Interface edits to a nanobody modelled against Brevibacterium HicB

The starting design is a 118-residue nanobody (VHH) that sits against a helix, neighbouring strands and loops of the antitoxin HicB from Brevibacterium. The target sequence may represent one domain of the protein.

Target: MKRVIAAKAYRDGKWWTFEIPDLGMPTPSGSGATMKPVGQAKTASKVAQEAQDLAASWVDGDPDDFEVAVQFVLPERIELIQQRAEELEVRGRADLHEAAELRRQTVRGLLKGGVSQVDAATVLGLSRQRVQQLA

Starting design: QVQLQESGGGLVQPGGSLRLSCAASGSVSSIRITGWYRQVPGKERELVATITDRGTIGFADSARGRFTISRGNAKNTVYLQMNNLKPEDTAVYYCWSLLRGTEGYETWGQGTQVTVSS

Computed backbone of the complex, before any changes:
């Protein structure tokens, strides 16, 4: 069973700096400060492997004993834009689902009122096959 | 046991360079991570740079772009090349190593003074 560790990474000049807070250890001074593993990678895709290697070196273990979950920390402005986009996507999916349900109700309402599937297709501008699917 | 001996500190003008060396002796195969910390009087020691036995390198923000860390061919000496030095880099620089074992076993050198002043 691999130990899952979180690595926080952020862009810092030419490098992706990452740290592994959960592996922090007290300093010898006893002041309450901790020493936590810190490393750099040239590309974002290399952060997970570099963090895995750093963790193994830090605890005197095997890289294969770790699975790294990288959290890339974005600047606040960029994070807000990303969140807004996600909110809009969720709402759009909900709206599309509701529209699909209402189209189904329209077809079923006509059929319940005695309109044939052929006539429902004509009235609604749909194929006969589509009316069958929505029934 | 591992002993660490720093060298290369001294007085340098702003914009200058120094190369610190950390020579390890004793059971050097037990070293997992070697690094440099520095301390200004009245403050806690702070990370400058690290290099692991697997080659992962880390730098503090204040050092990135100006400092490099490397290991000699025999792997028992670690170098910190410091370029474009500034007065705020003035500190005692300590070599530090994390040794094998899950208990956080570590050793420190005695420190070498770096002074950046005109």
């Amino acid at each position: 069973m691999k130990r899952v560790i979180a690595a926080k990474a952020y862009r810092d000049g030419k490098w992706w700096t990452f740290e592994i807070p959960d592996l922090g250890m007290p300093t010898p001074s006893g002041s309450g400060a901790t020493m936590k593993p810190v490393g750099q990678a040239k590309t974002a895709s290399k952060v997970a492997q570099e963090a895995q290697d750093l963790a193994a070196s830090w605890v005197d273990g095997d890289p294969d004993d770790f699975e790294v979950a990288v959290q890339f920390v974005l600047p606040e402005r960029i994070e807000l834009i990303q969140q807004r986009a996600e909110e809009l996507e969720v709402r759009g999916r909900a709206d599309l689902h509701e529209a699909a349900e209402l189209r189904r109700q329209t077809v079923r309402g006509l059929l319940k009122g005695g309109v044939s599937q052929v006539d429902a297709a004509t009235v609604l501008g749909l194929s006969r096959q589509r009316v069958q699917q929505l029934a | 046991q591992v002993q660490l001996q720093e060298s290369g500190g001294g007085l340098v003008q702003p914009g200058g360079s120094l190369r610190l060396s950390c020579a390890a002796s004793g059971s050097v195969s037990s070293i997992r991570i070697t690094g440099w910390y520095r301390q200004v009087p009245g403050k806690e020691r702070e990370l400058v740079a690290t290099i692991t036995d697997r080659g992962t390198i880390g730098f503090a923000d204040s050092a990135r772009g100006r400092f490099t860390i490397s290991r000699g061919n025999a792997k028992n000496t670690v170098y910190l090349q410091m370029n474009n030095l500034k007065p705020e880099d003035t500190a005692v620089y300590y070599c530090w190593s994390l040794l094998r074992g899950t208990e956080g076993y570590e050793t420190w050198g005695q420190g070498t003074q770096v002074t950046v002043s005109s």

Numbering is sequential along each chain and follows no antibody scheme. All three CDRs reach the target's helical Ser57 and Trp58 or the adjacent loop residue Asp60. CDR2 also lies along the target strand carrying Gln40, while the framework meets target Asp12, Trp15, Pro28, Met35 and Val38.

The structures are computed, and every outcome rests on a prediction of the interface rather than on a measurement of affinity. Each round edits the parent, meaning the best design so far.

Round 1. With tryptophan in place of Phe59 in CDR2, the design is expected to bind about as well as the parent. Both residues pack on target Gln40 and hydrogen bond to it through the backbone, and the larger indole also reaches target Trp15. Elsewhere, binder Trp108 gains target Met35 while binder Glu106 leaves target Pro28. These changes bring no clear benefit, and Phe59 stays.

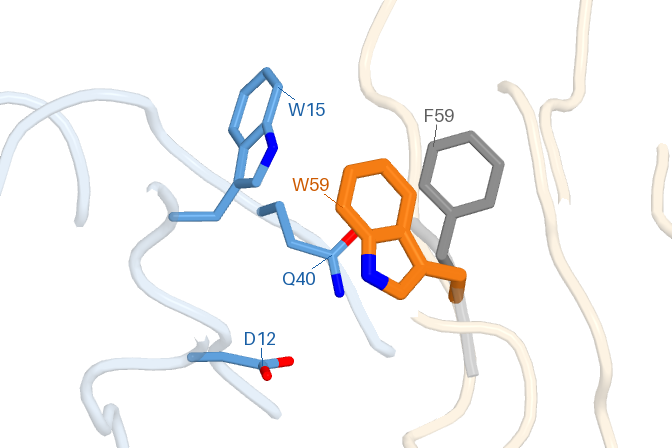
Tryptophan in place of Phe59 near target Asp12, Trp15 and Gln40, with the old side chain gray, the new one orange and target residues blue. In every panel, a dashed line is a polar contact in that particular model; only those that persist from model to model count as bonds in the text.

Round 2. Isoleucine in place of Thr52 and proline in place of Gly58, both in CDR2, give what is expected to be a weaker binder. In the parent, Thr52 packs on target Ser57, and Gly58 only grazes the target strand from Val38 to Gln40. The variant has no reliable placement. Added bulk or a constrained backbone could be responsible, and both edits are dropped.

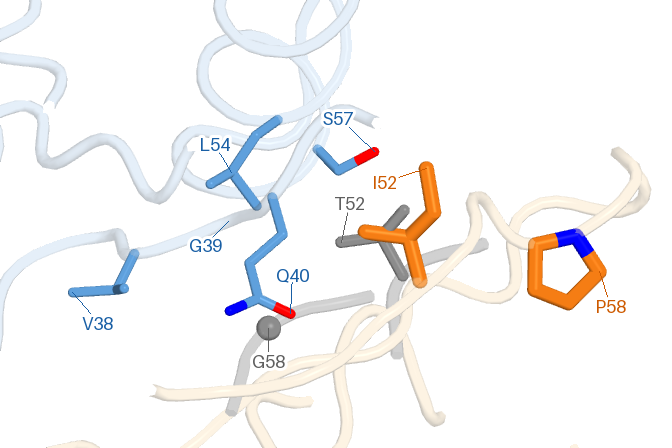
Isoleucine in place of Thr52 and proline in place of Gly58, with target Val38, Gly39, Gln40, Leu54 and Ser57.

Round 3. Arginine in place of Leu98 in CDR3 is expected to make a stronger binder. The leucine packs on target Met25 and Trp58. Arginine keeps the Met25 contact and hydrogen bonds to the Trp58 backbone, suggesting that a long chain ending in a hydrogen bond donor suits this spot. Binder Arg32 gives up its bonds to the backbone of target Ser57 and Trp58 and its packing on Asp60, while binder Arg64 and Trp108 gain packing on target Thr17 and Met35, respectively. Arg98 is carried forward.

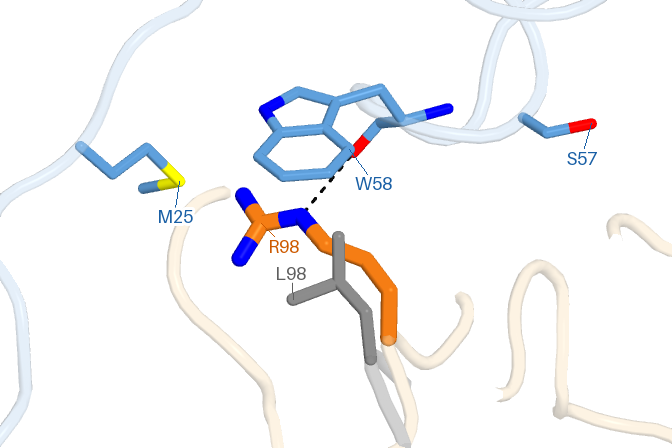
Arginine in place of Leu98, with target Met25, Ser57 and Trp58.

Round 4. A much weaker binder is expected from leucine in place of Ile57 in CDR2 together with glutamine in place of Arg98 in CDR3. The parent's Ile57 pairs backbone to backbone with target Gln40, and Arg98 spans target Met25 and the Trp58 backbone. Glutamine is shorter and uncharged and may not do the same, but the variant cannot be positioned with confidence and neither edit is isolated. The parent stands.

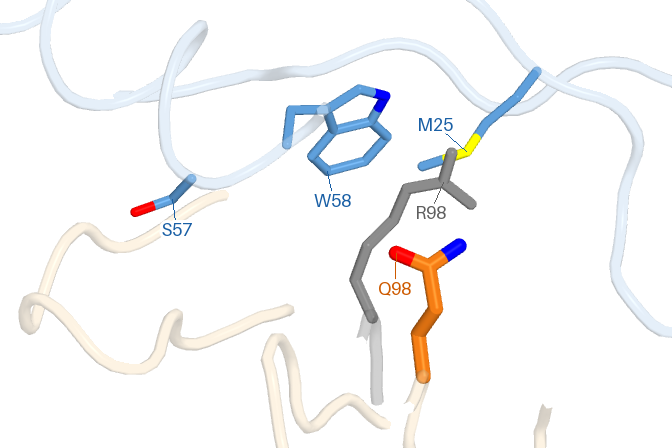
Glutamine in place of Arg98, with target Met25, Ser57 and Trp58.

Round 5. With glutamate in place of Arg54 in CDR2 and lysine in place of Arg100 in CDR3, the design is expected to be a far weaker binder. Arg54 packs on target Asp53 and Pro63, and Arg100 forms a salt bridge with target Asp60. No dependable complex emerges. Lysine keeps the positive charge, so an acid facing target Asp53 is the likelier cause, although that is an inference. Both arginines stay.

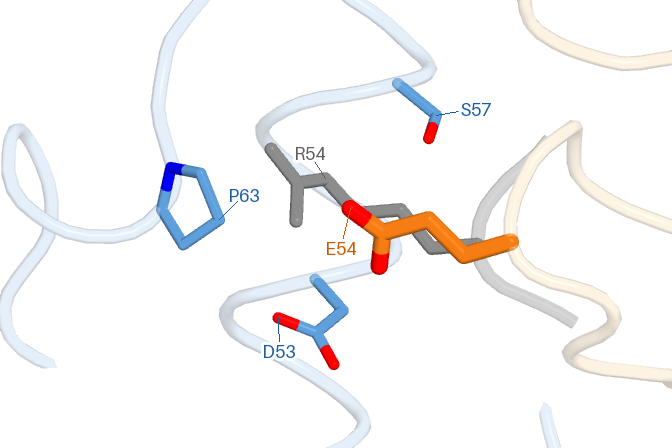
Glutamate in place of Arg54, laid onto the parent's pose, with target Asp53, Ser57 and Pro63.

Round 6. Tyrosine in place of Thr56 in CDR2 is expected to yield a much weaker binder. The threonine hydrogen bonds to Glu50 on the target helix. Tyrosine also has a hydroxyl, but holds it at the end of a bulky ring that probably does not fit here. Its pose is uncertain, and the edit is discarded.

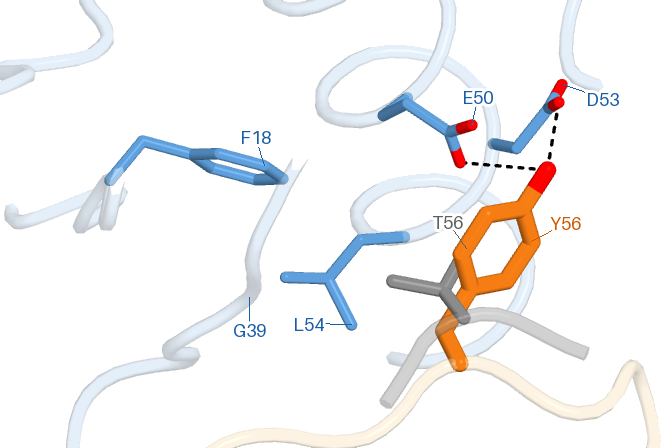
Tyrosine in place of Thr56, with target Phe18, Gly39, Glu50, Asp53 and Leu54.

Round 7. The variant with tyrosine in place of Arg32 in CDR1 is expected to be a far weaker binder. In this parent, Arg32 packs on target Ser57, forms a salt bridge with Asp60 and hydrogen bonds to the Gly61 backbone. A neutral ring cannot supply that salt bridge, which may explain why the model finds no trustworthy arrangement. Arg32 remains.

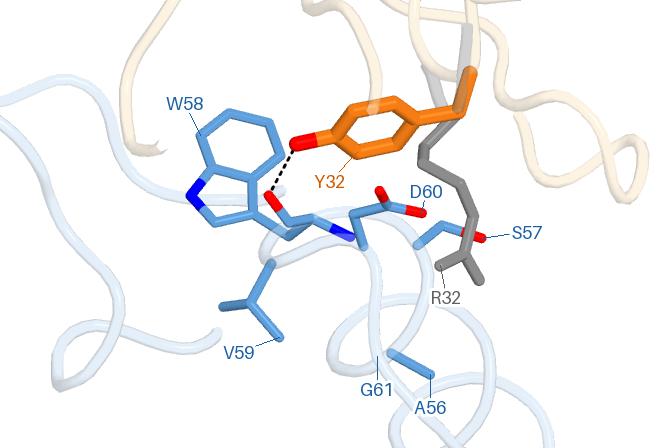
Tyrosine in place of Arg32, with the target stretch from Ala56 to Gly61.

Round 8. Histidine in place of Gly58 in CDR2 produces a design expected to bind much more weakly. The glycine scarcely meets target Val38, Gly39 and Gln40, and the variant has no credible pose, so contacts explain little. Together with the earlier proline variant, this suggests that the position needs glycine's small size or backbone freedom. Glycine is kept.

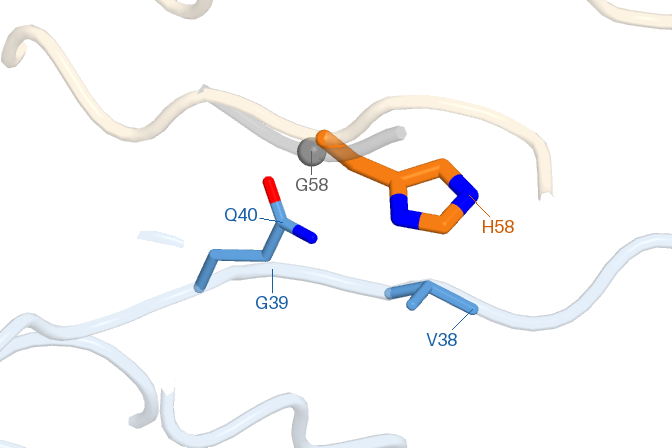
Histidine in place of Gly58, with target Val38, Gly39 and Gln40.

Round 9. With valine in place of Ile33 in CDR1 and asparagine in place of Thr56 in CDR2, the design is expected to be a stronger binder. Valine preserves the packing on target Ser57 and Trp58. Asparagine keeps the hydrogen bond to target Glu50 and adds packing on target Asp53, consistent with a compact, neutral donor suiting this acidic face. The two contributions cannot be separated, and both edits enter the parent.

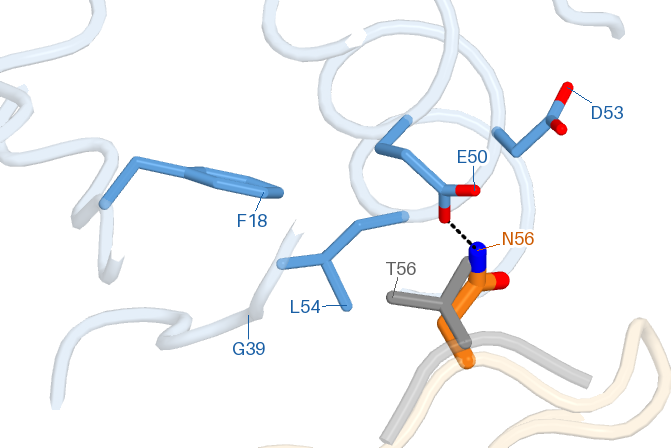
Asparagine in place of Thr56, with target Phe18, Gly39, Glu50, Asp53 and Leu54.

Round 10. A far weaker binder is expected with glutamate in place of Asn56 in CDR2. The edit exchanges a hydrogen bond donor for a longer, negative side chain beside target Glu50 and Asp53. Repulsion is a plausible reason that the variant lacks a well-supported pose. Asn56 stays.

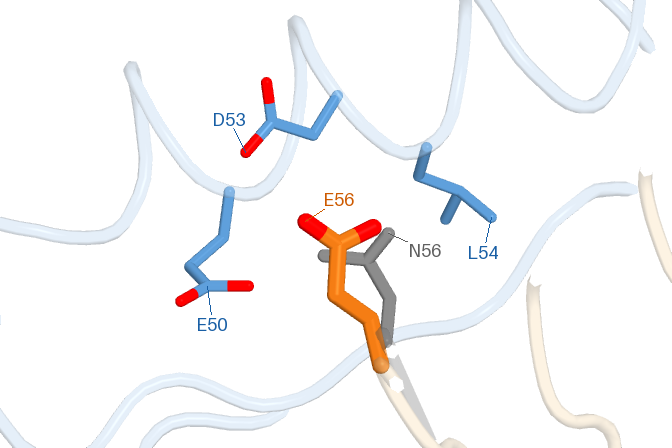
Glutamate in place of Asn56, laid onto the parent's pose, with target Glu50, Asp53 and Leu54.

Round 11. Asparagine in place of Arg100 and histidine in place of Gly101, both in CDR3, leave the expected binding essentially unchanged. Asn100 still packs on target Asp60 but loses the salt bridge. His101 keeps the glycine's backbone hydrogen bond to Asp60 and adds a bond from its side chain. Binder Trp96 gains target Met25, while binder Arg32 loses its bond to target Gly61. Gains and losses may cancel, and the pair is not adopted.

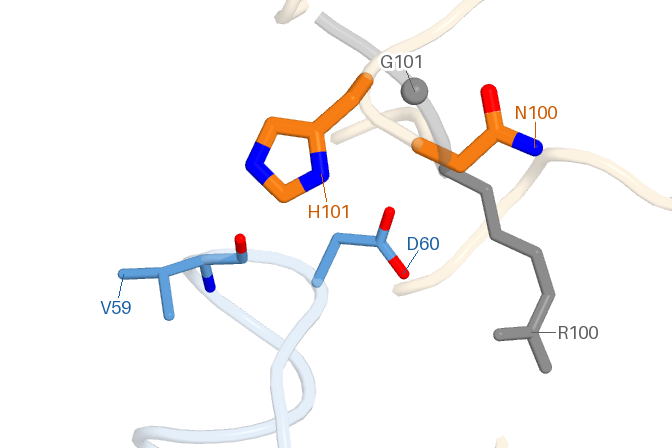
Asparagine in place of Arg100 and histidine in place of Gly101, with target Val59 and Asp60.

Round 12. Phenylalanine in place of Asp53 in the binder's CDR2, combined with threonine in place of Glu106 in CDR3, is expected to give a much weaker binder. The aspartate hydrogen bonds to target Ser57, which a phenyl ring cannot do, whereas Glu106 only brushes target Met25 and Met35. Losing that bond is the more obvious explanation, but the placement is unreliable and the edits are not tested apart. Neither is kept.

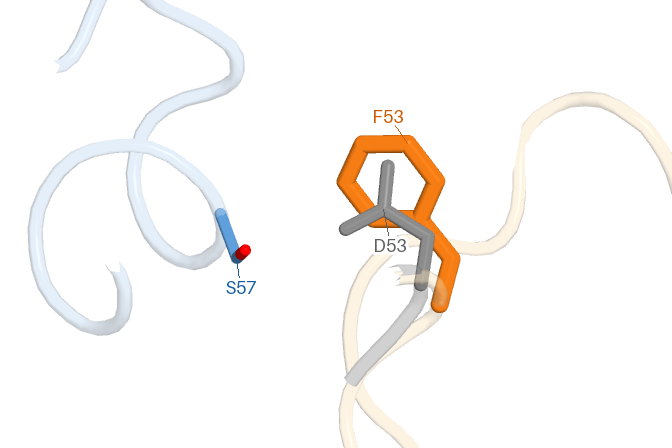
Phenylalanine in place of binder Asp53, with target Ser57.

Round 13. With glycine in place of Asn56 and proline in place of Ile57, the design is expected to be a far weaker binder. In the parent, these CDR2 residues hydrogen bond to target Glu50 and the Gln40 backbone, respectively. Glycine removes the bonding side chain, and proline lacks a backbone NH and restricts the chain. Either could account for the failure to settle on a pose, and the parent is unchanged.

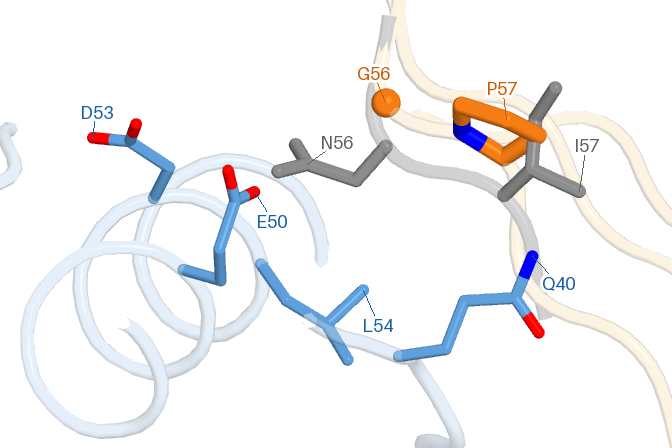
Glycine in place of Asn56 and proline in place of Ile57, with target Gln40, Glu50, Asp53 and Leu54.

Round 14. The design carrying histidine in place of Arg32 in CDR1 is expected to bind far more weakly. Histidine is shorter than arginine and mostly neutral, so it probably cannot maintain the salt bridge to target Asp60 and the bond to the Gly61 backbone. As with tyrosine, no convincing complex forms in the model. Arg32 is retained.

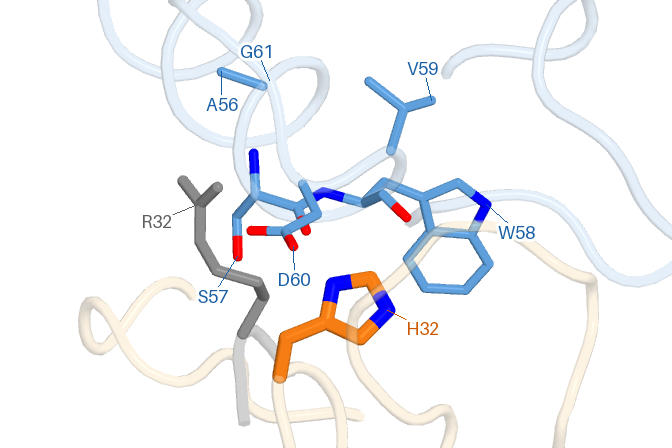
Histidine in place of Arg32, with the target stretch from Ala56 to Gly61.

Round 15. Histidine in place of Gly101 in CDR3, this time alone, is expected to make a stronger binder. It again adds a side-chain hydrogen bond to target Asp60 while keeping the backbone one, and binder Trp96 again gains target Met25. Now, however, Arg100 keeps its salt bridge and Arg32 its bond to target Gly61. The comparison implies that Asn100 offsets the histidine's benefit in round 11. His101 joins the parent.

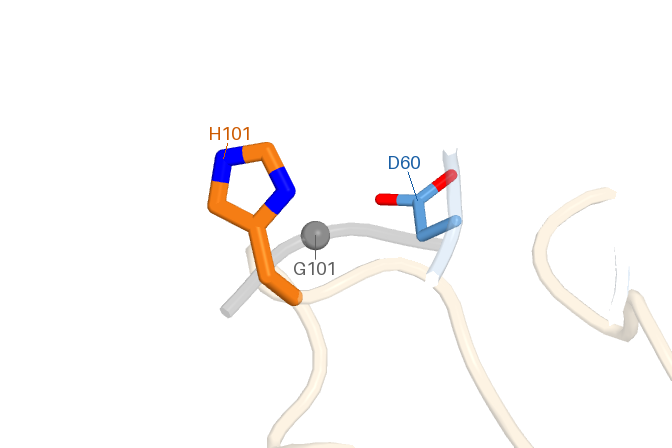
Histidine in place of Gly101, with target Asp60.

Round 16. A stronger binder is expected with tyrosine in place of Ile57 and tryptophan in place of Phe59, both in CDR2. Position 57 now makes only slight contact with target Gly39 and Gln40, before and after the edit. Trp59 keeps the backbone bond to Gln40 and adds packing on Gln40 and target Trp15. Binder Arg98 gains packing on target Trp58, while binder Arg64 leaves target Thr17. Since tryptophan alone makes no clear difference on an earlier parent, the gain may depend on Tyr57 or on the intervening edits. Both edits are carried forward.

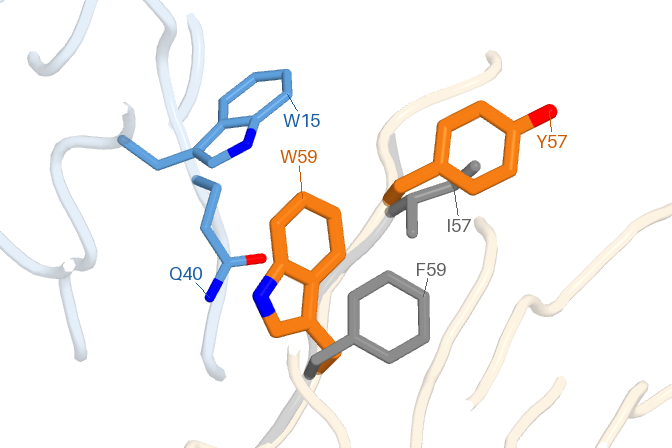
Tyrosine in place of Ile57 and tryptophan in place of Phe59, with target Trp15 and Gln40.

Round 17. With valine in place of Trp96 in CDR3, the design is expected to be a much weaker binder. The indole packs across target Met25, Met35 and Trp58. Valine is also hydrophobic but is probably too small to cover this patch, and the variant cannot be placed reliably. Trp96 stays.

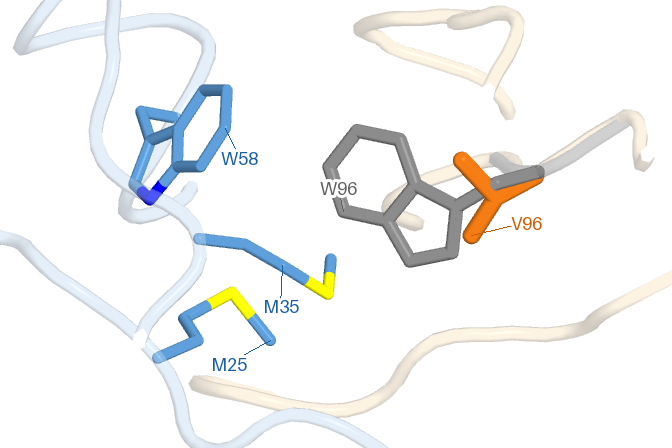
Valine in place of Trp96, laid onto the parent's pose, with target Met25, Met35 and Trp58.

The best design overall comes from round 16 and carries Val33, Asn56, Tyr57, Trp59, Arg98 and His101. Its interface is predicted with confidence, and it is expected to be a much stronger binder than the start.

Final design: QVQLQESGGGLVQPGGSLRLSCAASGSVSSIRVTGWYRQVPGKERELVATITDRGNYGWADSARGRFTISRGNAKNTVYLQMNNLKPEDTAVYYCWSRLRHTEGYETWGQGTQVTVSS

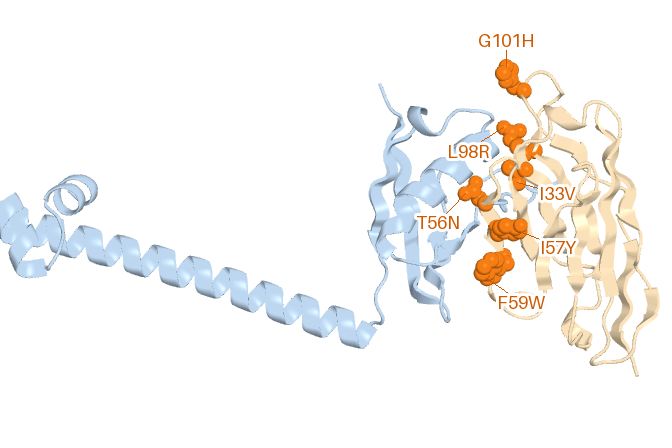
The final complex, with the target pale blue, the binder pale orange and side chains that differ from the start as orange spheres.

Against this target, the predictions favor positive charges and hydrogen bond donors around target Asp60, supplied by binder Arg32, Arg100 and His101. On the hydrophobic patch of target Met25, Met35 and Trp58, they favor a large aromatic at binder position 96, with arginine at 98 reaching the Trp58 backbone. Along the target helix, they favor a compact, neutral donor at binder position 56 facing Glu50. Binder Val33, Thr52, Asp53 and Arg54 also contact this helix, though their individual contributions are not isolated. Beside the target's Gln40 strand, the preferred combination is binder Tyr57, Gly58 and Trp59.

The predictions disfavor tyrosine or histidine at binder position 32, a bulky ring or an acid at 56, histidine at 58 and a small side chain at 96. On the weaker evidence of paired edits, they also argue against an acid at 54, a hydrophobic ring at 53 and proline at 57 or 58.